# Fitting a nanobody to cystathionine beta-lyase

The target, a Bacteroidota cystathionine beta-lyase or possibly one domain of it: MIKKVAYQSDEYIQLLDLRNRILRIPLGMDIQDDPLHEEVNDLHFGYFEGDQIIGTLILRDIGNQTFKMRQVAVSDHAQGKGIGQKMVHFSEKYAQEKNFKQIELNARDVAIPFYEKLGYQKIGNPFEEVSIIHYKMIKTL

The starting nanobody: QLQLVESGGGLVQAGGSMRLSCAASRNIGLPIVGWHRQAPGKQRELVAKIIRTSTDYADSVKGRFTISRDNTKNTVYLQMNSLKVEDTAVYYCAAFDEAAMTAYWGQGTQVTVSS

Predicted complex (target, then binder):
Amino acid sequence: MIKKVAYQSDEYIQLLDLRNRILRIPLGMDIQDDPLHEEVNDLHFGYFEGDQIIGTLILRDIGNQTFKMRQVAVSDHAQGKGIGQKMVHFSEKYAQEKNFKQIELNARDVAIPFYEKLGYQKIGNPFEEVSIIHYKMIKTL
Amino acid sequence: QLQLVESGGGLVQAGGSMRLSCAASRNIGLPIVGWHRQAPGKQRELVAKIIRTSTDYADSVKGRFTISRDNTKNTVYLQMNSLKVEDTAVYYCAAFDEAAMTAYWGQGTQVTVSS
Repeated sequence: MIKKVAYQSDEYIQLLDLRNRILRIPLGMDIQDDPLHEEVNDLHFGYFEGDQIIGTLILRDIGNQTFKMRQVAVSDHAQGKGIGQKMVHFSEKYAQEKNFKQIELNARDVAIPFYEKLGYQKIGNPFEEVSIIHYKMIKTL
Repeated sequence: QLQLVESGGGLVQAGGSMRLSCAASRNIGLPIVGWHRQAPGKQRELVAKIIRTSTDYADSVKGRFTISRDNTKNTVYLQMNSLKVEDTAVYYCAAFDEAAMTAYWGQGTQVTVSS
């Protein structure tokens, strides 16, 4: 079940733990060093299996009827269930229901085939983030 | 579906050397891999990582440890030289799979350095 999670709720803490385990700890980083105060107006979504969050993503309104999708992570215990694809599809439906016209994201080069299969297209020049080459990708809804 | 299995740990005298291996169950390229360790009563800490062609090390192991990989064997290595008693820990392999939007951890291998 995919649900919107309130900023600083108990579920938000679980969401941060998942992001930390998947996106930060493997790189020797800590989610608490992220600018979490900047997320107060973001839409946070969790994929729940019972009381456990097994997937997360953020939608940030960046103006011009565009959401930026950020911090997509799937639990390592949920392999092979297509959770990432389901969360992306949910975010697209949510955006359409809110009359948003496109979703933008920053993809590492290895993730480009995944997003291209879902209808996203590269735009602009590559850039480096966390010592890894990224491309901005967009999908018109 | 991706599994990481560490091996090569055991007992070694201080000043000695040991090589750890981390085998991946399938070939996914593994552009982001690392070794972590957790000593008794301590937090897990990053020891070494590879991001594509770049390597980075914790200050406590620089000059003594070397991370490497062999993509033909889907294996990541940690060569540990000039071992110290404080290097005693369970060592974990980690890899980030951006396509699956997740990270994988091995179950760990014990390294014990005796004086």

Residues are numbered sequentially along each chain, not by an antibody scheme. All structures and outcomes here are computed predictions, with no measurement of binding.

The nanobody's third binding loop, CDR3, meets target Ile22 and Leu23, pairs backbone to backbone with Val74, and reaches a hydrophobic pocket formed by Val72, Phe114 and Tyr115. CDR1 and CDR2 lie near target Arg108, Asp109 and Ile132, while the framework rests against the loop around Pro26. Each trial edits the nanobody and is compared with the baseline, the best design so far.

## CDR3 and its neighbours

Trial 1 changes isoleucine 51 to valine and glutamate 98 to arginine. Predicted affinity is lower. In the baseline, Ile51 touches target Leu27, Ser131 and Ile132, and Glu98 forms a salt bridge with target Arg108. The variant cannot be placed reliably, but facing one arginine with another plausibly causes repulsion, and the shorter valine may cost packing.

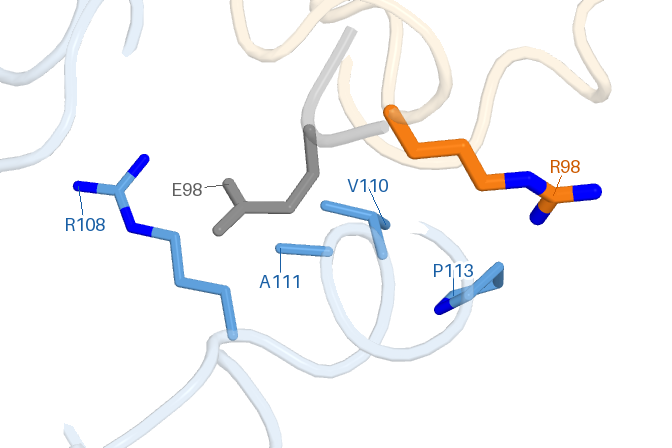
Glutamate 98 (old side chain, gray) to arginine (new, orange), with target Arg108, Val110 and Ala111 (blue). In every panel, a dashed line is a polar contact in that particular model; the text follows the consensus of the predictions, so the two can differ.

Trial 2, threonine 102 to valine with tyrosine 104 to asparagine, also lowers predicted affinity. Thr102 hydrogen-bonds to the target backbone at Val74 and Asp76, and Tyr104 leans on target Gln79. No dependable complex emerges. Valine has threonine's shape without its hydroxyl, so lost hydrogen bonding is one possible cause.

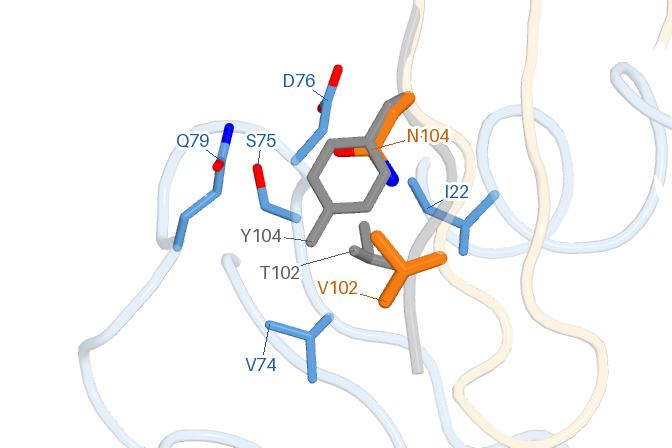
Threonine 102 to valine and tyrosine 104 to asparagine, overlaid on the earlier pose beside target Val74, Asp76 and Gln79.

In trial 3, glycine 29 to lysine and phenylalanine 96 to tyrosine leave predicted affinity about the same. Position 29 makes no lasting target contact in either form, and both rings at 96 lie against target Ile22 and Leu23, so the added hydroxyl seems to offer little. The starting design remains the baseline.

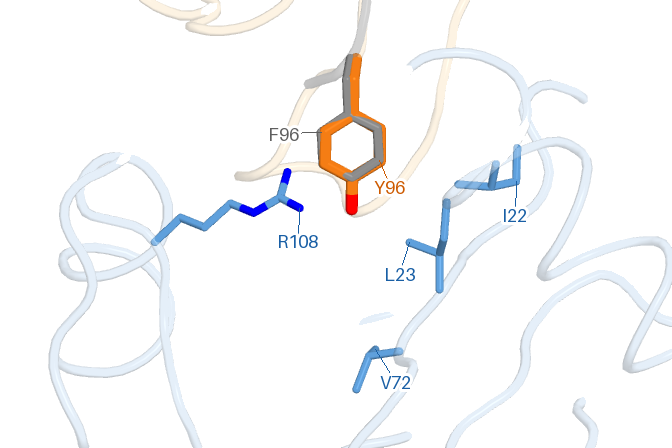
Phenylalanine 96 to tyrosine, with target Ile22 and Leu23.

Trial 4 pairs methionine 101 to valine with threonine 102 to phenylalanine, and predicted affinity falls. Met101 reaches target Val72, Phe114 and Tyr115. Valine is probably too short to do so, while phenylalanine at 102 replaces a hydroxyl with bulk. The variant's placement is too uncertain to confirm either explanation.

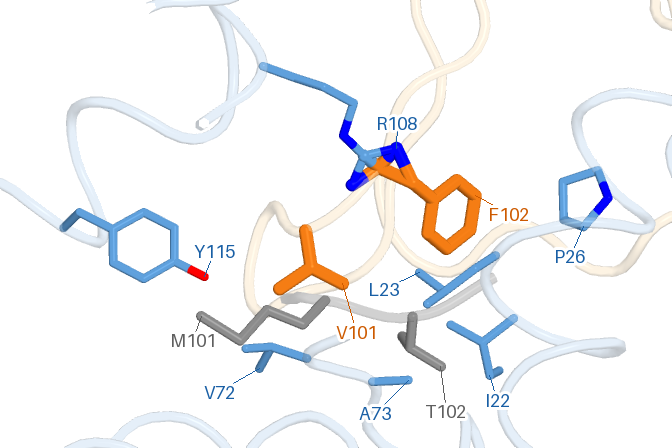
Methionine 101 to valine and threonine 102 to phenylalanine, with target Ile22, Val72 and Tyr115.

Trial 5 changes glutamate 98 to tryptophan and threonine 102 to leucine. Again predicted affinity is lower, and the nanobody finds no well-defined position. The edits remove the charge that pairs with target Arg108 and the hydroxyl beside Val74 and Asp76, suggesting that hydrophobic bulk substitutes poorly for these polar groups.

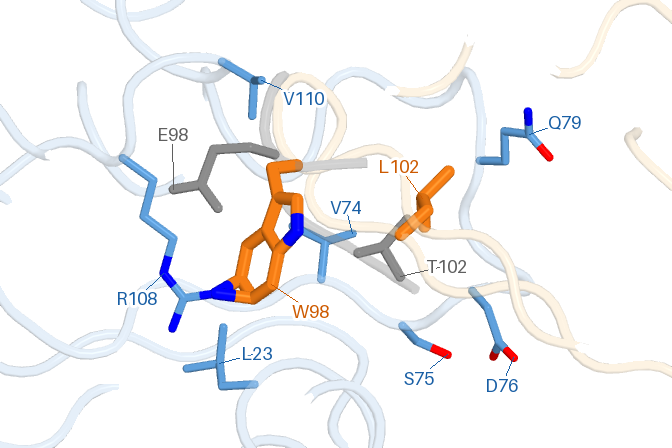
Glutamate 98 to tryptophan and threonine 102 to leucine, with target Val74, Asp76 and Arg108.

Trial 6 changes leucine 30 to phenylalanine and methionine 101 to phenylalanine. Predicted affinity is much higher, and both edits enter the baseline. Phe101 keeps methionine's pocket contacts and backbone hydrogen bond, and adds packing against target Ala73, Val74 and Gly84. Some packing by nanobody Lys49 and Ala103 is lost. A rigid ring probably fills this partly aromatic pocket better than a flexible chain, although Phe30, which has no stable target contact, could contribute indirectly.

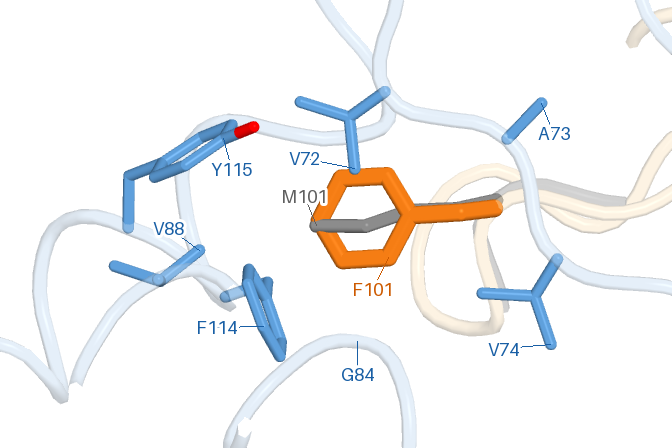
Methionine 101 to phenylalanine, among target Val72, Ala73, Val74, Gly84, Phe114 and Tyr115.

## The pocket and its rim

Trial 7 combines alanine 94 to phenylalanine with threonine 102 to asparagine, giving lower predicted affinity. Phe94 reaches target Pro26, and Asn102 bonds to the target backbone at Ser75 as well as Val74 and Asp76. However, nanobody Trp105 loses contact with target Ile25. The larger residues may disturb neighbouring packing, so added contacts need not mean a better fit.

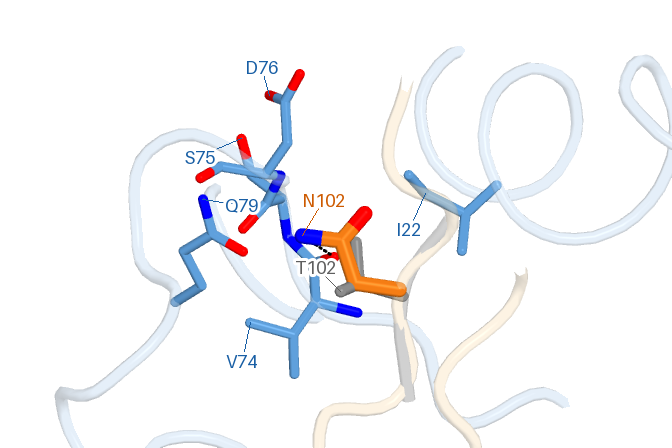
Threonine 102 to asparagine, with target Val74, Ser75 and Asp76.

With alanine 100 to valine and tyrosine 104 to proline, trial 8 has lower predicted affinity. Position 100 only grazes target Val74 either way. Proline merely brushes target Asp76 and Gln79, whereas tyrosine rests against Gln79, and it may also constrain the loop's backbone. Packing gained by nanobody Ile51 and Ala103 apparently does not compensate.

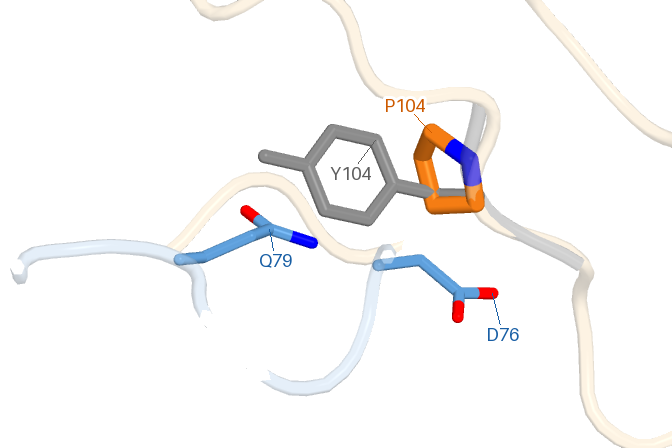
Tyrosine 104 to proline, with target Asp76 and Gln79.

Trial 9 changes phenylalanine 101 to serine and alanine 103 to histidine. Predicted affinity is far lower, with no trustworthy bound arrangement. Small, polar serine would leave the hydrophobic pocket largely empty, and histidine may be too large for alanine's place against target Pro26.

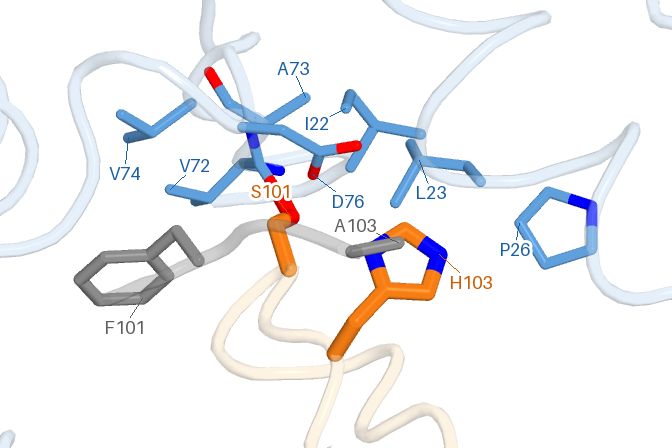
Phenylalanine 101 to serine and alanine 103 to histidine, with target Pro26, Val72 and Val74.

In trial 10, phenylalanine 101 to leucine and tyrosine 104 to tryptophan lower predicted affinity. Leu101 retains the backbone bond to target Val74, but its packing shrinks to Phe114 alone. Trp104 touches target Asp76 as well as Gln79, while nanobody Glu98 loses packing against Arg108. The pocket appears to need size and shape as well as hydrophobicity.

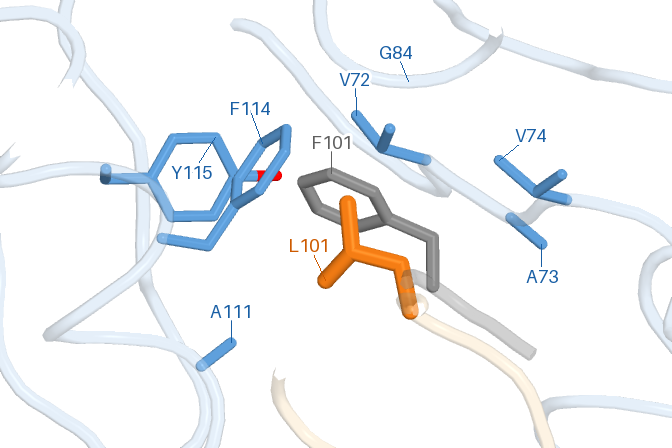
Phenylalanine 101 to leucine, with target Val72, Val74, Phe114 and Tyr115.

## CDR2 and the charged edge

Trial 11 changes arginine 52 to tyrosine and alanine 103 to glycine, and predicted affinity drops. Position 52 trades its salt bridge with target Asp109 for packing against Arg108 and Ile132. Gly103 gives up alanine's contact with target Pro26 and may loosen CDR3. Either edit could be responsible.

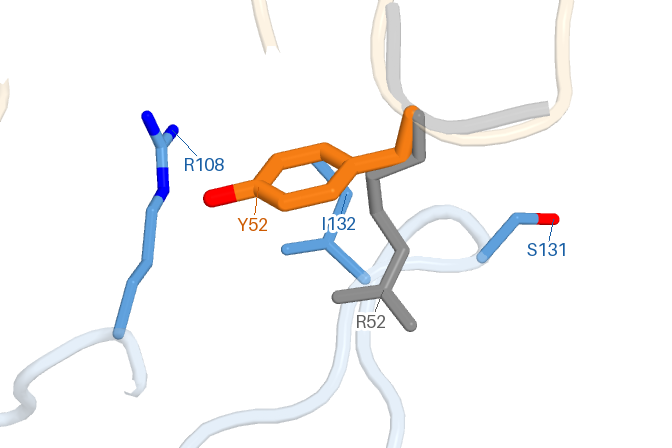
Arginine 52 to tyrosine, with the old binder overlaid on the new pose beside target Arg108, Ser131 and Ile132.

Trial 12 changes arginine 52 to aspartate and threonine 53 to aspartate. Predicted affinity is higher, making this the baseline. Neither aspartate holds a steady contact with the target, the bridge to Asp109 disappears, and the only gain is nanobody Thr102 touching target Gln79. These contacts do not readily explain the result, but the bridge appears dispensable.

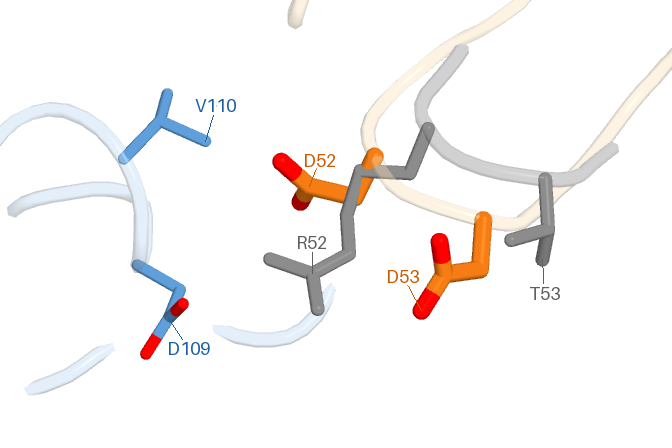
Arginine 52 and threonine 53 to aspartate, with target Asp109 and Val110.

## The surface around target Pro26 and Leu27

Trial 13, phenylalanine 96 to isoleucine with glutamate 98 to aspartate, leaves predicted affinity essentially unchanged, and neither edit is kept. Position 96 shifts from target Ile22 and Leu23 to Pro26 and Leu27. Asp98 loses target Ala111 but preserves the Arg108 salt bridge. Retaining hydrophobicity at one position and negative charge at the other may explain the tolerance.

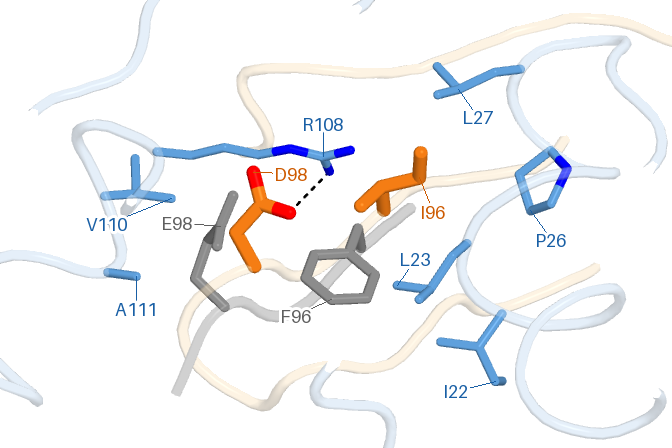
Phenylalanine 96 to isoleucine and glutamate 98 to aspartate, with target Ile22, Leu23, Pro26, Leu27 and Arg108.

Trial 14 changes alanine 94 to isoleucine and tyrosine 104 to glutamate. The result is lower predicted affinity. Ile94 meets target Pro26 more fully, and Glu104 maintains both packing and a hydrogen bond with Gln79, though nanobody Glu98 loses target Ala111. No clear cause stands out; crowding at 94 or a negative charge near target Asp76 could matter.

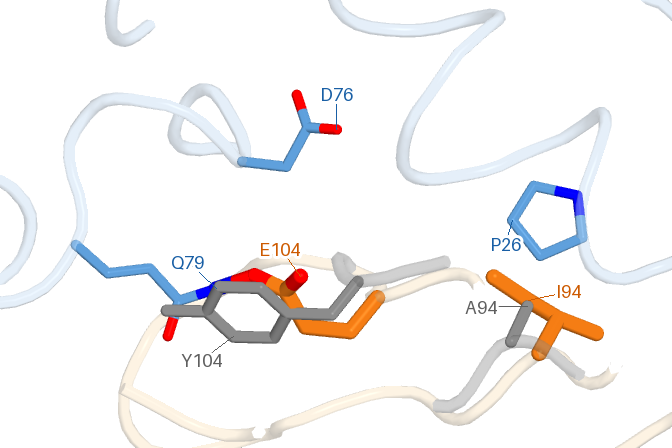
Alanine 94 to isoleucine and tyrosine 104 to glutamate, with target Pro26, Asp76 and Gln79.

In trial 15, lysine 49 to phenylalanine and phenylalanine 96 to methionine make predicted affinity much lower. The variant has no reliable docking position. Phenylalanine cannot reproduce Lys49's hydrogen bond to the backbone of target Leu27, and methionine removes the ring beside Ile22 and Leu23. Since position 96 tolerates other replacements, suspicion falls more on the edit at 49.

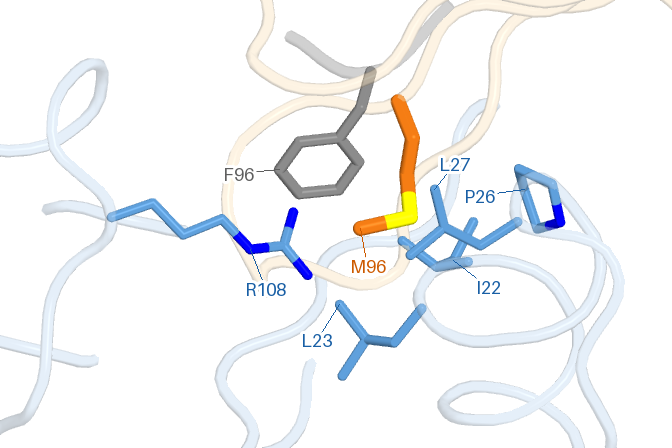
Phenylalanine 96 to methionine, overlaid on the earlier pose beside target Ile22, Leu23 and Leu27.

Trial 16 changes isoleucine 32 to phenylalanine and alanine 103 to serine. Predicted affinity is higher, and both are kept. Phe32 holds on to target Leu27 and Arg108 and also reaches Ile132. Ser103 stays against target Pro26 while touching Ile22 and hydrogen-bonding to its backbone, and nanobody Ala94 settles against Pro26. Both the broader ring and the compact hydroxyl plausibly help.

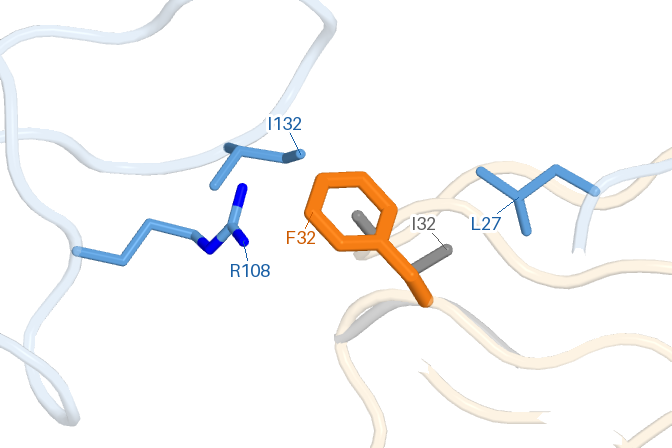
Isoleucine 32 to phenylalanine, with the old binder overlaid on the new pose beside target Leu27, Arg108 and Ile132.

## The whole interface

The best design comes from trial 16 and carries Phe30, Phe32, Asp52, Asp53, Phe101 and Ser103. Its predicted affinity is much higher than the starting design's, with moderate confidence in the modelled interface.

Its sequence: QLQLVESGGGLVQAGGSMRLSCAASRNIGFPFVGWHRQAPGKQRELVAKIIDDSTDYADSVKGRFTISRDNTKNTVYLQMNSLKVEDTAVYYCAAFDEAAFTSYWGQGTQVTVSS

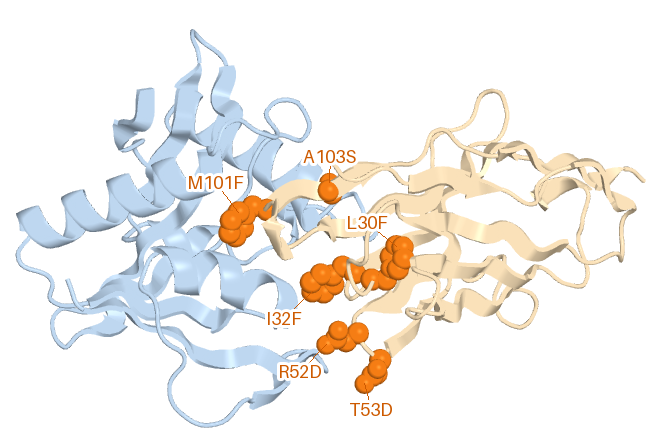
The final complex, with the target pale blue, the nanobody pale orange and side chains that differ from the start as orange spheres.

Because the edits come in pairs, individual preferences remain inferences. The predictions favor phenylalanine at nanobody position 101 to fill the pocket, an acid at 98 opposite target Arg108, and hydrophobic packing from Phe32 and position 96. They also favor side chains that hydrogen-bond to the target backbone, namely Lys49, Thr102 and Ser103, along with Tyr104 beside target Gln79. Phe30 and the aspartates at 52 and 53 accompany gains for unclear reasons.

The predictions disfavor smaller side chains at 101, added bulk at 94, loss of the negative charge at 98, glycine or histidine at 103, and the replacements tried for Lys49, Thr102 and Tyr104. This target appears to want a well-filled pocket, with compact hydrogen-bonding side chains along its rim.